Client: The target is a phage tail assembly protein from Parasutterella: MQLTVPVKFGEEEITELKFKKPSGRQIRETGFPFSLEAEGAMAMKAALCMKYISMCASIPMSVVEKLDPVDLVAASGEVCSFFGTREQDSSSTARSNS

The starting nanobody is: QVQLQESGGGLVQAGGSLRLSCAASGTFSSETIPGWYRQAPGKERELVAGIISLSTPAYADSVKSRFTISRDNAKNTVYLQMNSLKPEDTAVYYCAAIDLARGPREYWGQGTQVTVSS

Modelled complex:
């Protein structure tokens, strides 16, 4: 996932986040990053999503806390997608699955 | 429980070198983000060097090109090589490790004093 606003960690400028699937142990220790709402809707829980962003992108929470809000929402969507579908497209964006 | 033990601090003349070591004891996952932080008197603790995204070193501007972070996974040890030391580098240096396998949990060493005399 490319960041719209790069984040600095020291002199290093982070421009991209690379996500890996969370393990069953990480899920057990952390809980699900969403709640189920009425009618089966899913509401993302920001604090938990940020923990998953840290774990799945292998970055400190101090970096996650500096993400632009747009990038934070996008990253939250990326980590929540691990719980929704089995469609994992490593090149991702131009190919639509039905 | 994981405990971190720093070593290698001390008194050194300006222009000199030191190598800090951080040995981890106990058991934690291989998915760990190591780092070195420092705190000078009357200042906030600041990042000195860290490894992010499992492989990318990051440095504070004030130490770039002079300090090198490295990791020996077989020895469960992280190093900070400090070259061309300046009096401004005087601080307590802390090793940190963030365990990603158990929800992000931070482990900190007790710190080691580095004093650079002019």
């Amino acid at each position: 996932m490319q960041l719209t606003v790069p984040v600095k960690f020291g002199e290093e400028e982070i421009t991209e986040l690379k996500f890996k699937k969370p393990s069953g142990r990480q899920i057990r220790e952390t809980g699900f990053p969403f709640s189920l709402e009425a009618e089966g809707a899913m509401a993302m829980k920001a604090a938990l999503c940020m923990k998953y962003i840290s774990m799945c992108a292998s970055i400190p929470m101090s970096v996650v806390e500096k993400l632009d809000p747009v990038d934070l929402v996008a990253a939250s969507g990326e980590v929540c997608s691990f719980f929704g579908t089995r469609e994992q497209d490593s090149s991702s964006t131009a190919r639509s699955n039905s | 429980q994981v405990q971190l033990q720093e070593s290698g601090g001390g008194l050194v003349q300006a222009g000199g070198s030191l190598r800090l070591s951080c040995a981890a004891s106990g058991t934690f996952s291989s998915e760990t983000i190591p780092g070195w932080y420092r705190q000078a008197p009357g200042k906030e603790r600041e990042l000195v060097a860290g490894i992010i995204s499992l492989s990318t070193p990051a440095y504070a501007d004030s130490v770039k090109s002079r300090f090198t972070i490295s990791r020996d996974n077989a020895k469960n040890t992280v190093y900070l090589q400090m070259n061309s030391l300046k009096p401004e580098d005087t601080a307590v240096y802390y090793c940190a490790a963030i365990d990603l396998a158990r929800g992000p949990r931070e482990y900190w060493g007790q710190g080691t004093q580095v004093t650079v005399s002019s």

Consultant: All structures and changes in binding discussed here are computed predictions, not measurements.

Client: Numbering each chain sequentially, what does p.Leu100Phe/p.Pro104Leu do to the nanobody?

Consultant: It is predicted to be harmful. In the binder's CDR3, Leu100 rests against target Met55 and Ser58, and Pro104 against target Lys51, Met55 and Met61. Larger side chains may crowd this patch, but the variant has no reliable pose to confirm that.

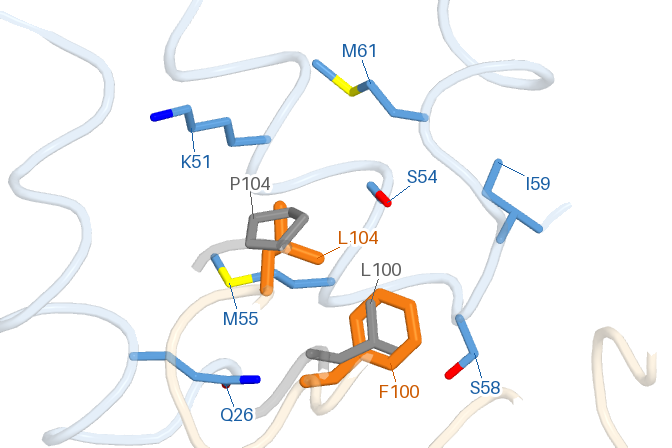
The p.Leu100Phe/p.Pro104Leu sites, with old side chains gray, new ones orange, and target residues including Lys51, Met55 and Ser58 blue. Throughout, dashed lines are the polar contacts of just the one model drawn; the text goes by what most predictions agree on, which may be fewer bonds.

Client: What about p.Leu54Met/p.Tyr59Val?

Consultant: This is a poorer predicted binder. In CDR2, Leu54 only grazes target Ser58, while Tyr59 forms a backbone hydrogen bond with target Glu11. The variant cannot be placed confidently, and neither mutation can be blamed alone.

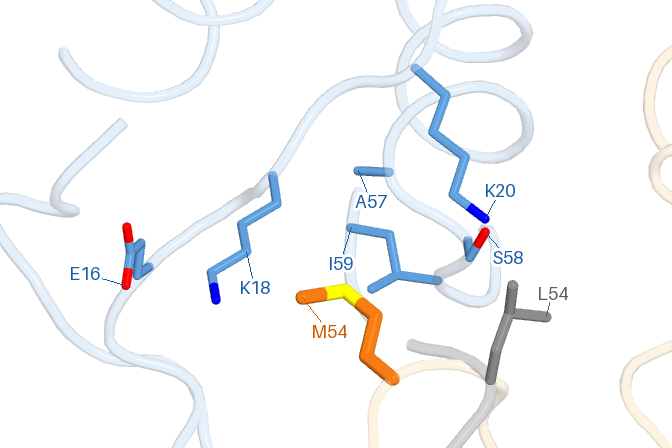
The p.Leu54Met site with target Lys20, Ala57 and Ser58.

Client: And p.Glu31Asp/p.Leu100Gly?

Consultant: The pair is predicted to be damaging. Binder Glu31 starts with a salt bridge to target Lys20, and aspartate keeps the charge with less reach. Glycine removes the side chain covering target Met55, a plausible cost, although the new contacts are uncertain.

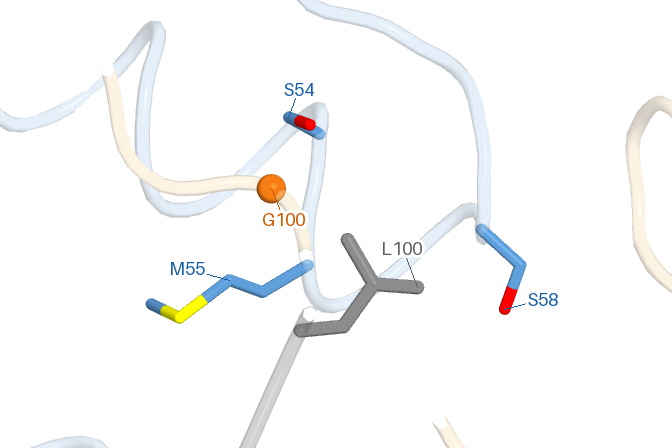
The p.Leu100Gly mutation overlaid on the earlier pose, with target Ser54, Met55 and Ser58.

Client: How does p.Arg102Ile/p.Pro104His fare?

Consultant: It is predicted to bind more weakly. Replacing binder Arg102 removes a positive charge near target Arg25, but histidine brings a polar ring to a site flanked by methionines. That might outweigh any relief, though no dependable pose emerges.

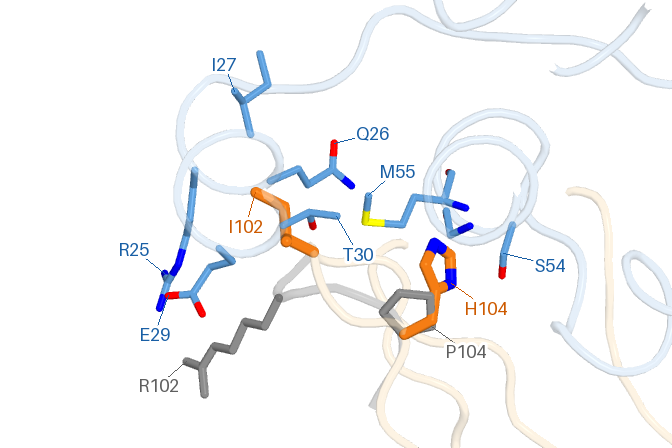
The p.Arg102Ile/p.Pro104His pair overlaid on the earlier pose, with target Arg25, Glu29, Lys51 and Met55.

Client: What happens with p.Ala58Met/p.Leu100His?

Consultant: It is predicted to be harmful, so the starting design remains the incumbent. Binder Ala58 fits against target Phe9 and Glu12, where methionine may be too long, and histidine may suit target Met55 less than leucine does. The variant's placement is too uncertain to check either idea.

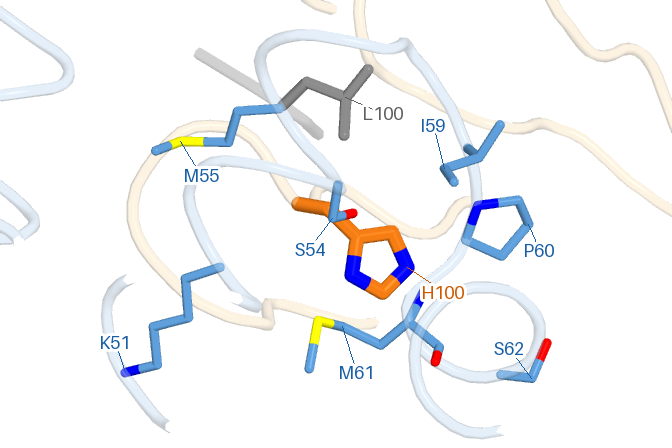
The p.Leu100His mutation overlaid on the earlier pose, with target Ser54, Met55 and Pro60.

Client: What does p.Ala101Gly do?

Consultant: It is predicted to be helpful, and this variant becomes the incumbent. Binder Ala101 brushes target Arg25 and Gln26, whereas glycine brushes target Gln26 and Glu29. Such faint contacts explain little; perhaps the extra backbone freedom lets CDR3 settle more comfortably.

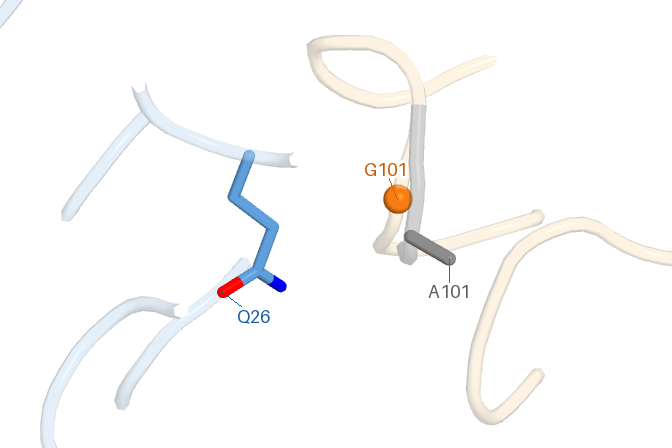
The p.Ala101Gly site with target Gln26.

Client: How about p.Ile52Gly/p.Tyr59Lys/p.Ile98Phe?

Consultant: That is a far poorer predicted binder, with no trustworthy pose. Binder Ile52 nestles against target Phe9, Ile14 and Pro60, and binder Ile98 meets the same proline. Removing one side chain and enlarging the other could disrupt this hydrophobic cluster, and losing binder Tyr59 may contribute.

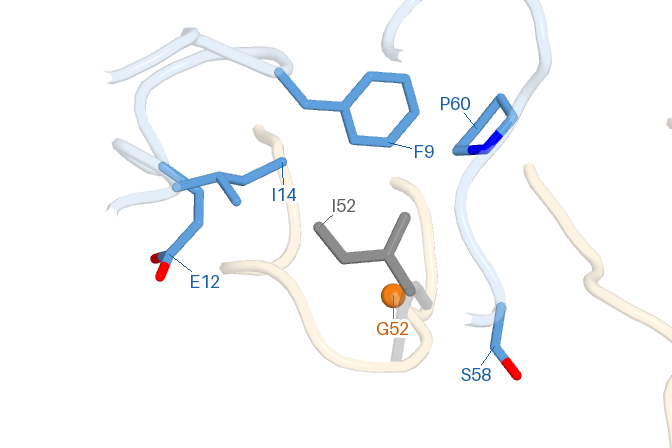
The p.Ile52Gly mutation overlaid on the earlier pose, with target Phe9, Ile14 and Pro60.

Client: And p.Ser53Thr?

Consultant: The variant is predicted to bind more weakly. Binder Ser53 shares a backbone hydrogen bond with target Ser58, while threonine holds no stable contact. Binder Ile33 and Leu54 also lose their packing against that serine. Threonine's branching may shift the loop with nothing gained in return.

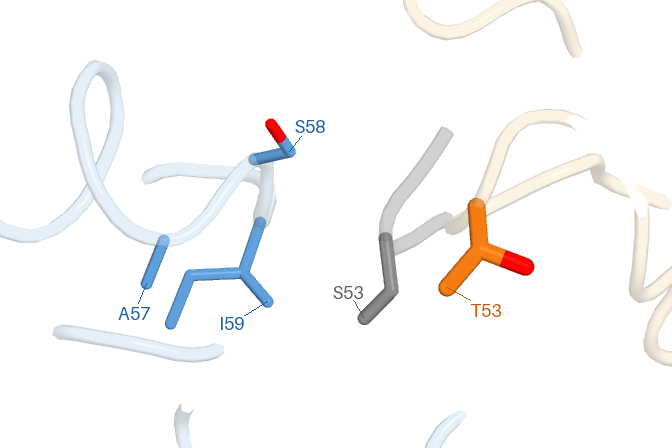
The p.Ser53Thr site with target Ala57, Ser58 and Ile59.

Client: What comes of p.Tyr59His?

Consultant: It is predicted to be severely damaging, leaving no convincing pose. Binder Tyr59 bonds to target Glu11 through its backbone, which histidine could also do, so that contact does not explain the loss. The tyrosine ring may support the nanobody's own local structure.

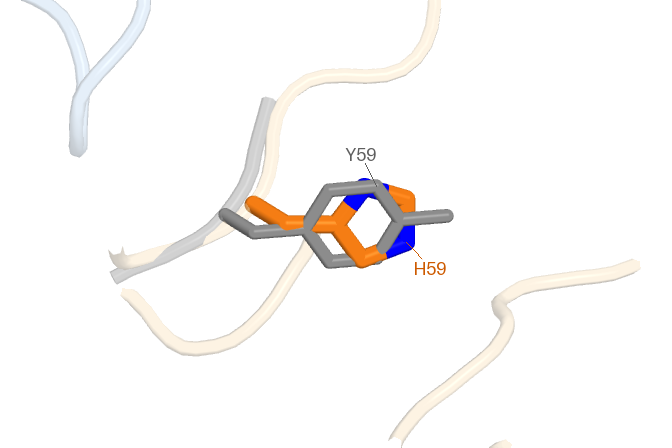
The p.Tyr59His site, with no target residue close enough to draw.

Client: What about p.Ser53Asn/p.Pro57Ala/p.Pro104Trp?

Consultant: Together they are predicted to be very harmful. In the incumbent, Ser53 bonds to target Ser58, Pro57 skims target Glu12, and Pro104 lies against target Lys51, Ser54, Met55 and Met61. Tryptophan may be too bulky, or CDR2 may change shape; the new arrangement is unresolved.

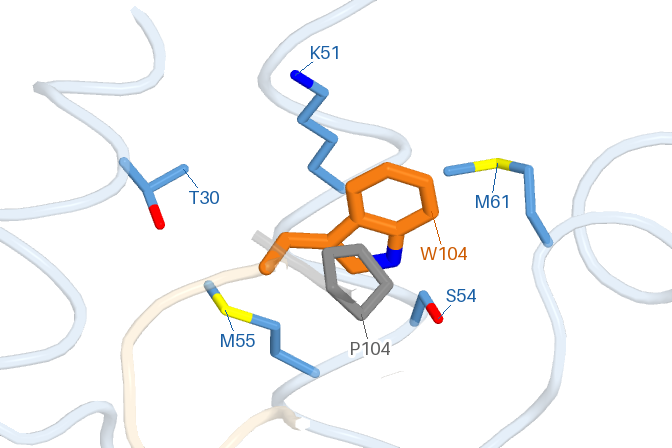
The p.Pro104Trp site with target Lys51, Ser54, Met55 and Met61.

Client: And p.Pro104Leu alone?

Consultant: It is predicted to bind much more weakly, and cannot be positioned reliably. Leucine is hydrophobic enough for target Met55 and Met61, but is larger and lacks proline's backbone constraint. In this incumbent, the loop may not accommodate that change.

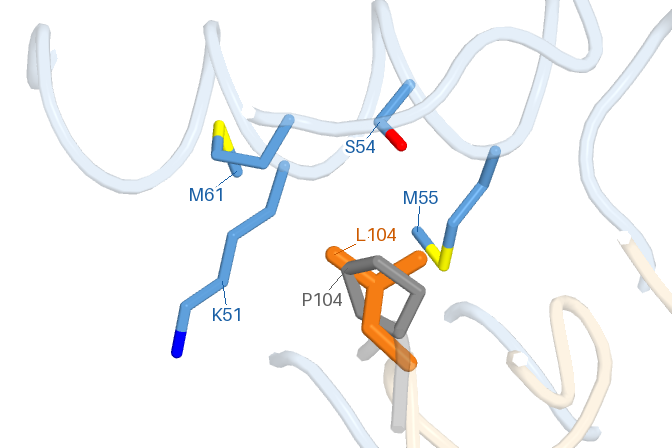
The p.Pro104Leu site with target Lys51, Ser54, Met55 and Met61.

Client: How does p.Glu31Asp/p.Arg102Gly fare?

Consultant: The pair is predicted to be advantageous, and both mutations join the incumbent. Binder Glu31 has no lasting contact by this stage, whereas Asp31 forms a salt bridge with target Lys20. Binder Arg102 only skims target Glu29; glycine also lightly touches target Gln26, Thr30 and Met55.

Nearby, binder Gly103 gains a backbone hydrogen bond to target Thr30, and binder Arg105 a salt bridge to target Glu29. These gains apparently outweigh the contacts that binder Ile33, Ser53 and Leu54 lose with target Ser58, though neither mutation earns separate credit.

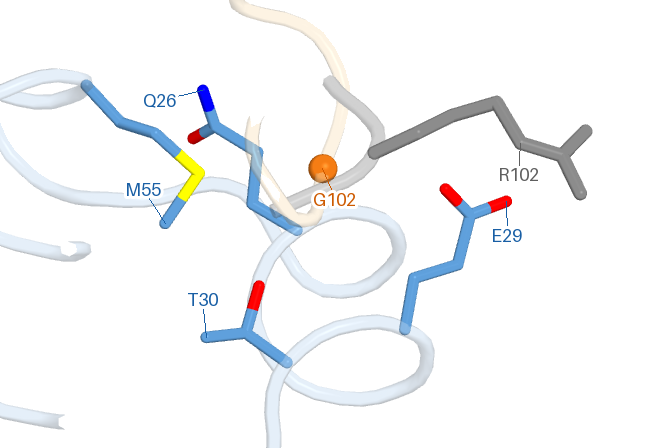
The p.Arg102Gly site with target Gln26, Glu29, Thr30 and Met55.

Client: What does p.Pro57Arg do?

Consultant: It gives a much poorer predicted binder with no settled pose. Binder Pro57 hardly reaches target Glu12, so lost contact is an unlikely explanation. Its ring may instead hold CDR2 in shape.

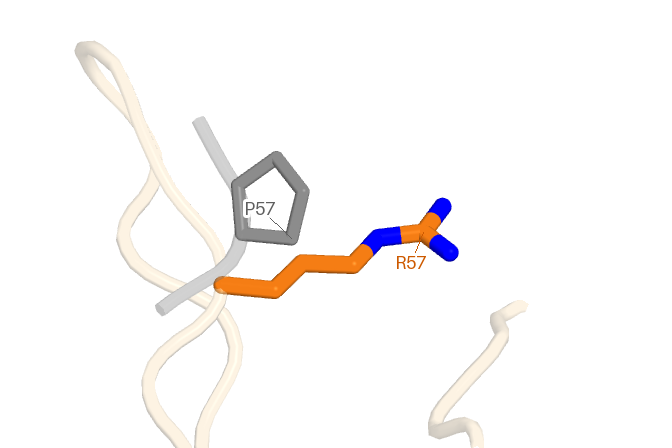
The p.Pro57Arg site, with no target residue near enough to show.

Client: And p.Thr32Val/p.Leu54Phe/p.Pro104Leu?

Consultant: This variant is predicted to bind much more tightly and becomes the incumbent. Where binder Leu54 has no stable contact, Phe54 lies against target Lys20, Ala57 and Ser58, with a backbone hydrogen bond to that serine. An aromatic ring plausibly suits the alanine and the lysine's hydrocarbon stem. Binder Ile33 and Ser53 regain target Ser58, and binder Ser30 hydrogen-bonds to target Gln26.

Binder position 32 makes no lasting contact either way. Binder Leu104 keeps target Lys51 and trades target Met55 for Ser54, while the bonds from binder Gly103 and Arg105 disappear. Since p.Pro104Leu alone is predicted to be very harmful in an earlier incumbent, its effect may depend on its neighbors or be outweighed here.

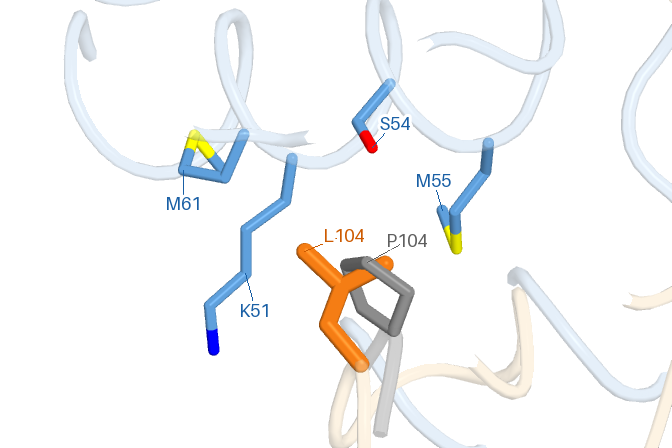
The p.Pro104Leu site beside target Lys51, Ser54, Met55 and Met61.

Client: What about p.Phe54Ala/p.Leu104Ile?

Consultant: It is predicted to be harmful. Binder Ala54 loses phenylalanine's contacts, and binder Ser30, Ile33 and Ile98 lose contacts too. Binder Ile104 reaches target Lys51, Met55 and Met61, and salt bridges form from binder Asp31 and Arg105, apparently without compensating. This suggests the ring matters, though it is not changed in isolation.

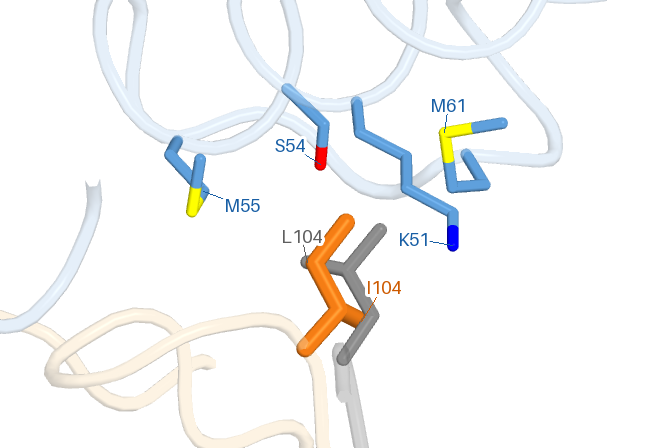
The p.Leu104Ile site with target Lys51, Ser54, Met55 and Met61.

Client: How does p.Phe54Arg/p.Tyr59Glu do?

Consultant: It is predicted to be highly damaging, with no credible pose. Arginine replaces the ring beside target Lys20, and glutamate replaces the tyrosine bonded to target Glu11. Both could bring like charges together, besides removing aromatic side chains.

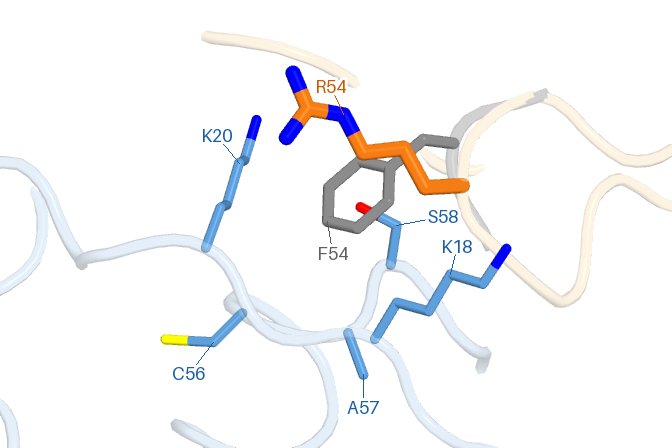
The p.Phe54Arg site with target Lys18, Lys20, Ala57 and Ser58.

Client: Which design comes out best?

Consultant: The incumbent carrying p.Glu31Asp/p.Thr32Val/p.Leu54Phe/p.Ala101Gly/p.Arg102Gly/p.Pro104Leu, a far better predicted binder than the start, with a confidently modelled interface: QVQLQESGGGLVQAGGSLRLSCAASGTFSSDVIPGWYRQAPGKERELVAGIISFSTPAYADSVKSRFTISRDNAKNTVYLQMNSLKPEDTAVYYCAAIDLGGGLREYWGQGTQVTVSS

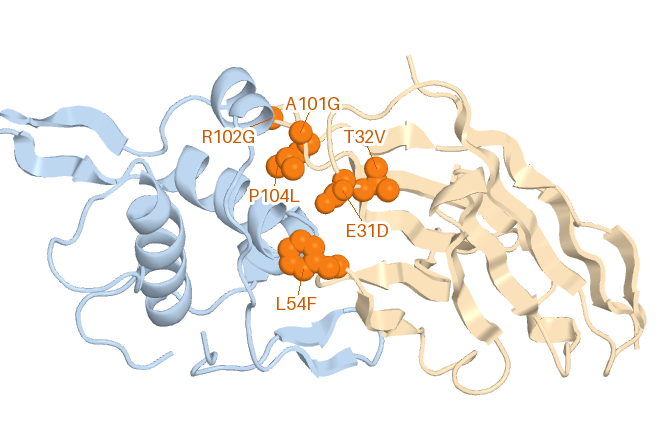
The whole final complex, with the target pale blue, the binder pale orange, and side chains that differ from the start as orange spheres.

Client: What does this target want from a binder?

Consultant: The predictions favor hydrophobic cover for target Phe9, Ile14 and Pro60, supplied by binder Ile33, Leu47, Ile52, Ala58 and Ile98. They favor an aromatic ring at binder position 54, leucine at 100 against target Met55, and backbone hydrogen bonds from binder Ser53 and Tyr59 to target Ser58 and Glu11. Glycines suit binder positions 101 and 102, near target Gln26 and Glu29, while the choice of proline or leucine at 104 seems to depend on context.

They argue against replacing binder Tyr59 or Pro57, branching at binder position 53, stripping the hydrophobic side chains, or adding charges beside like ones on the target. Salt bridges appear less valuable here than close packing and backbone hydrogen bonds.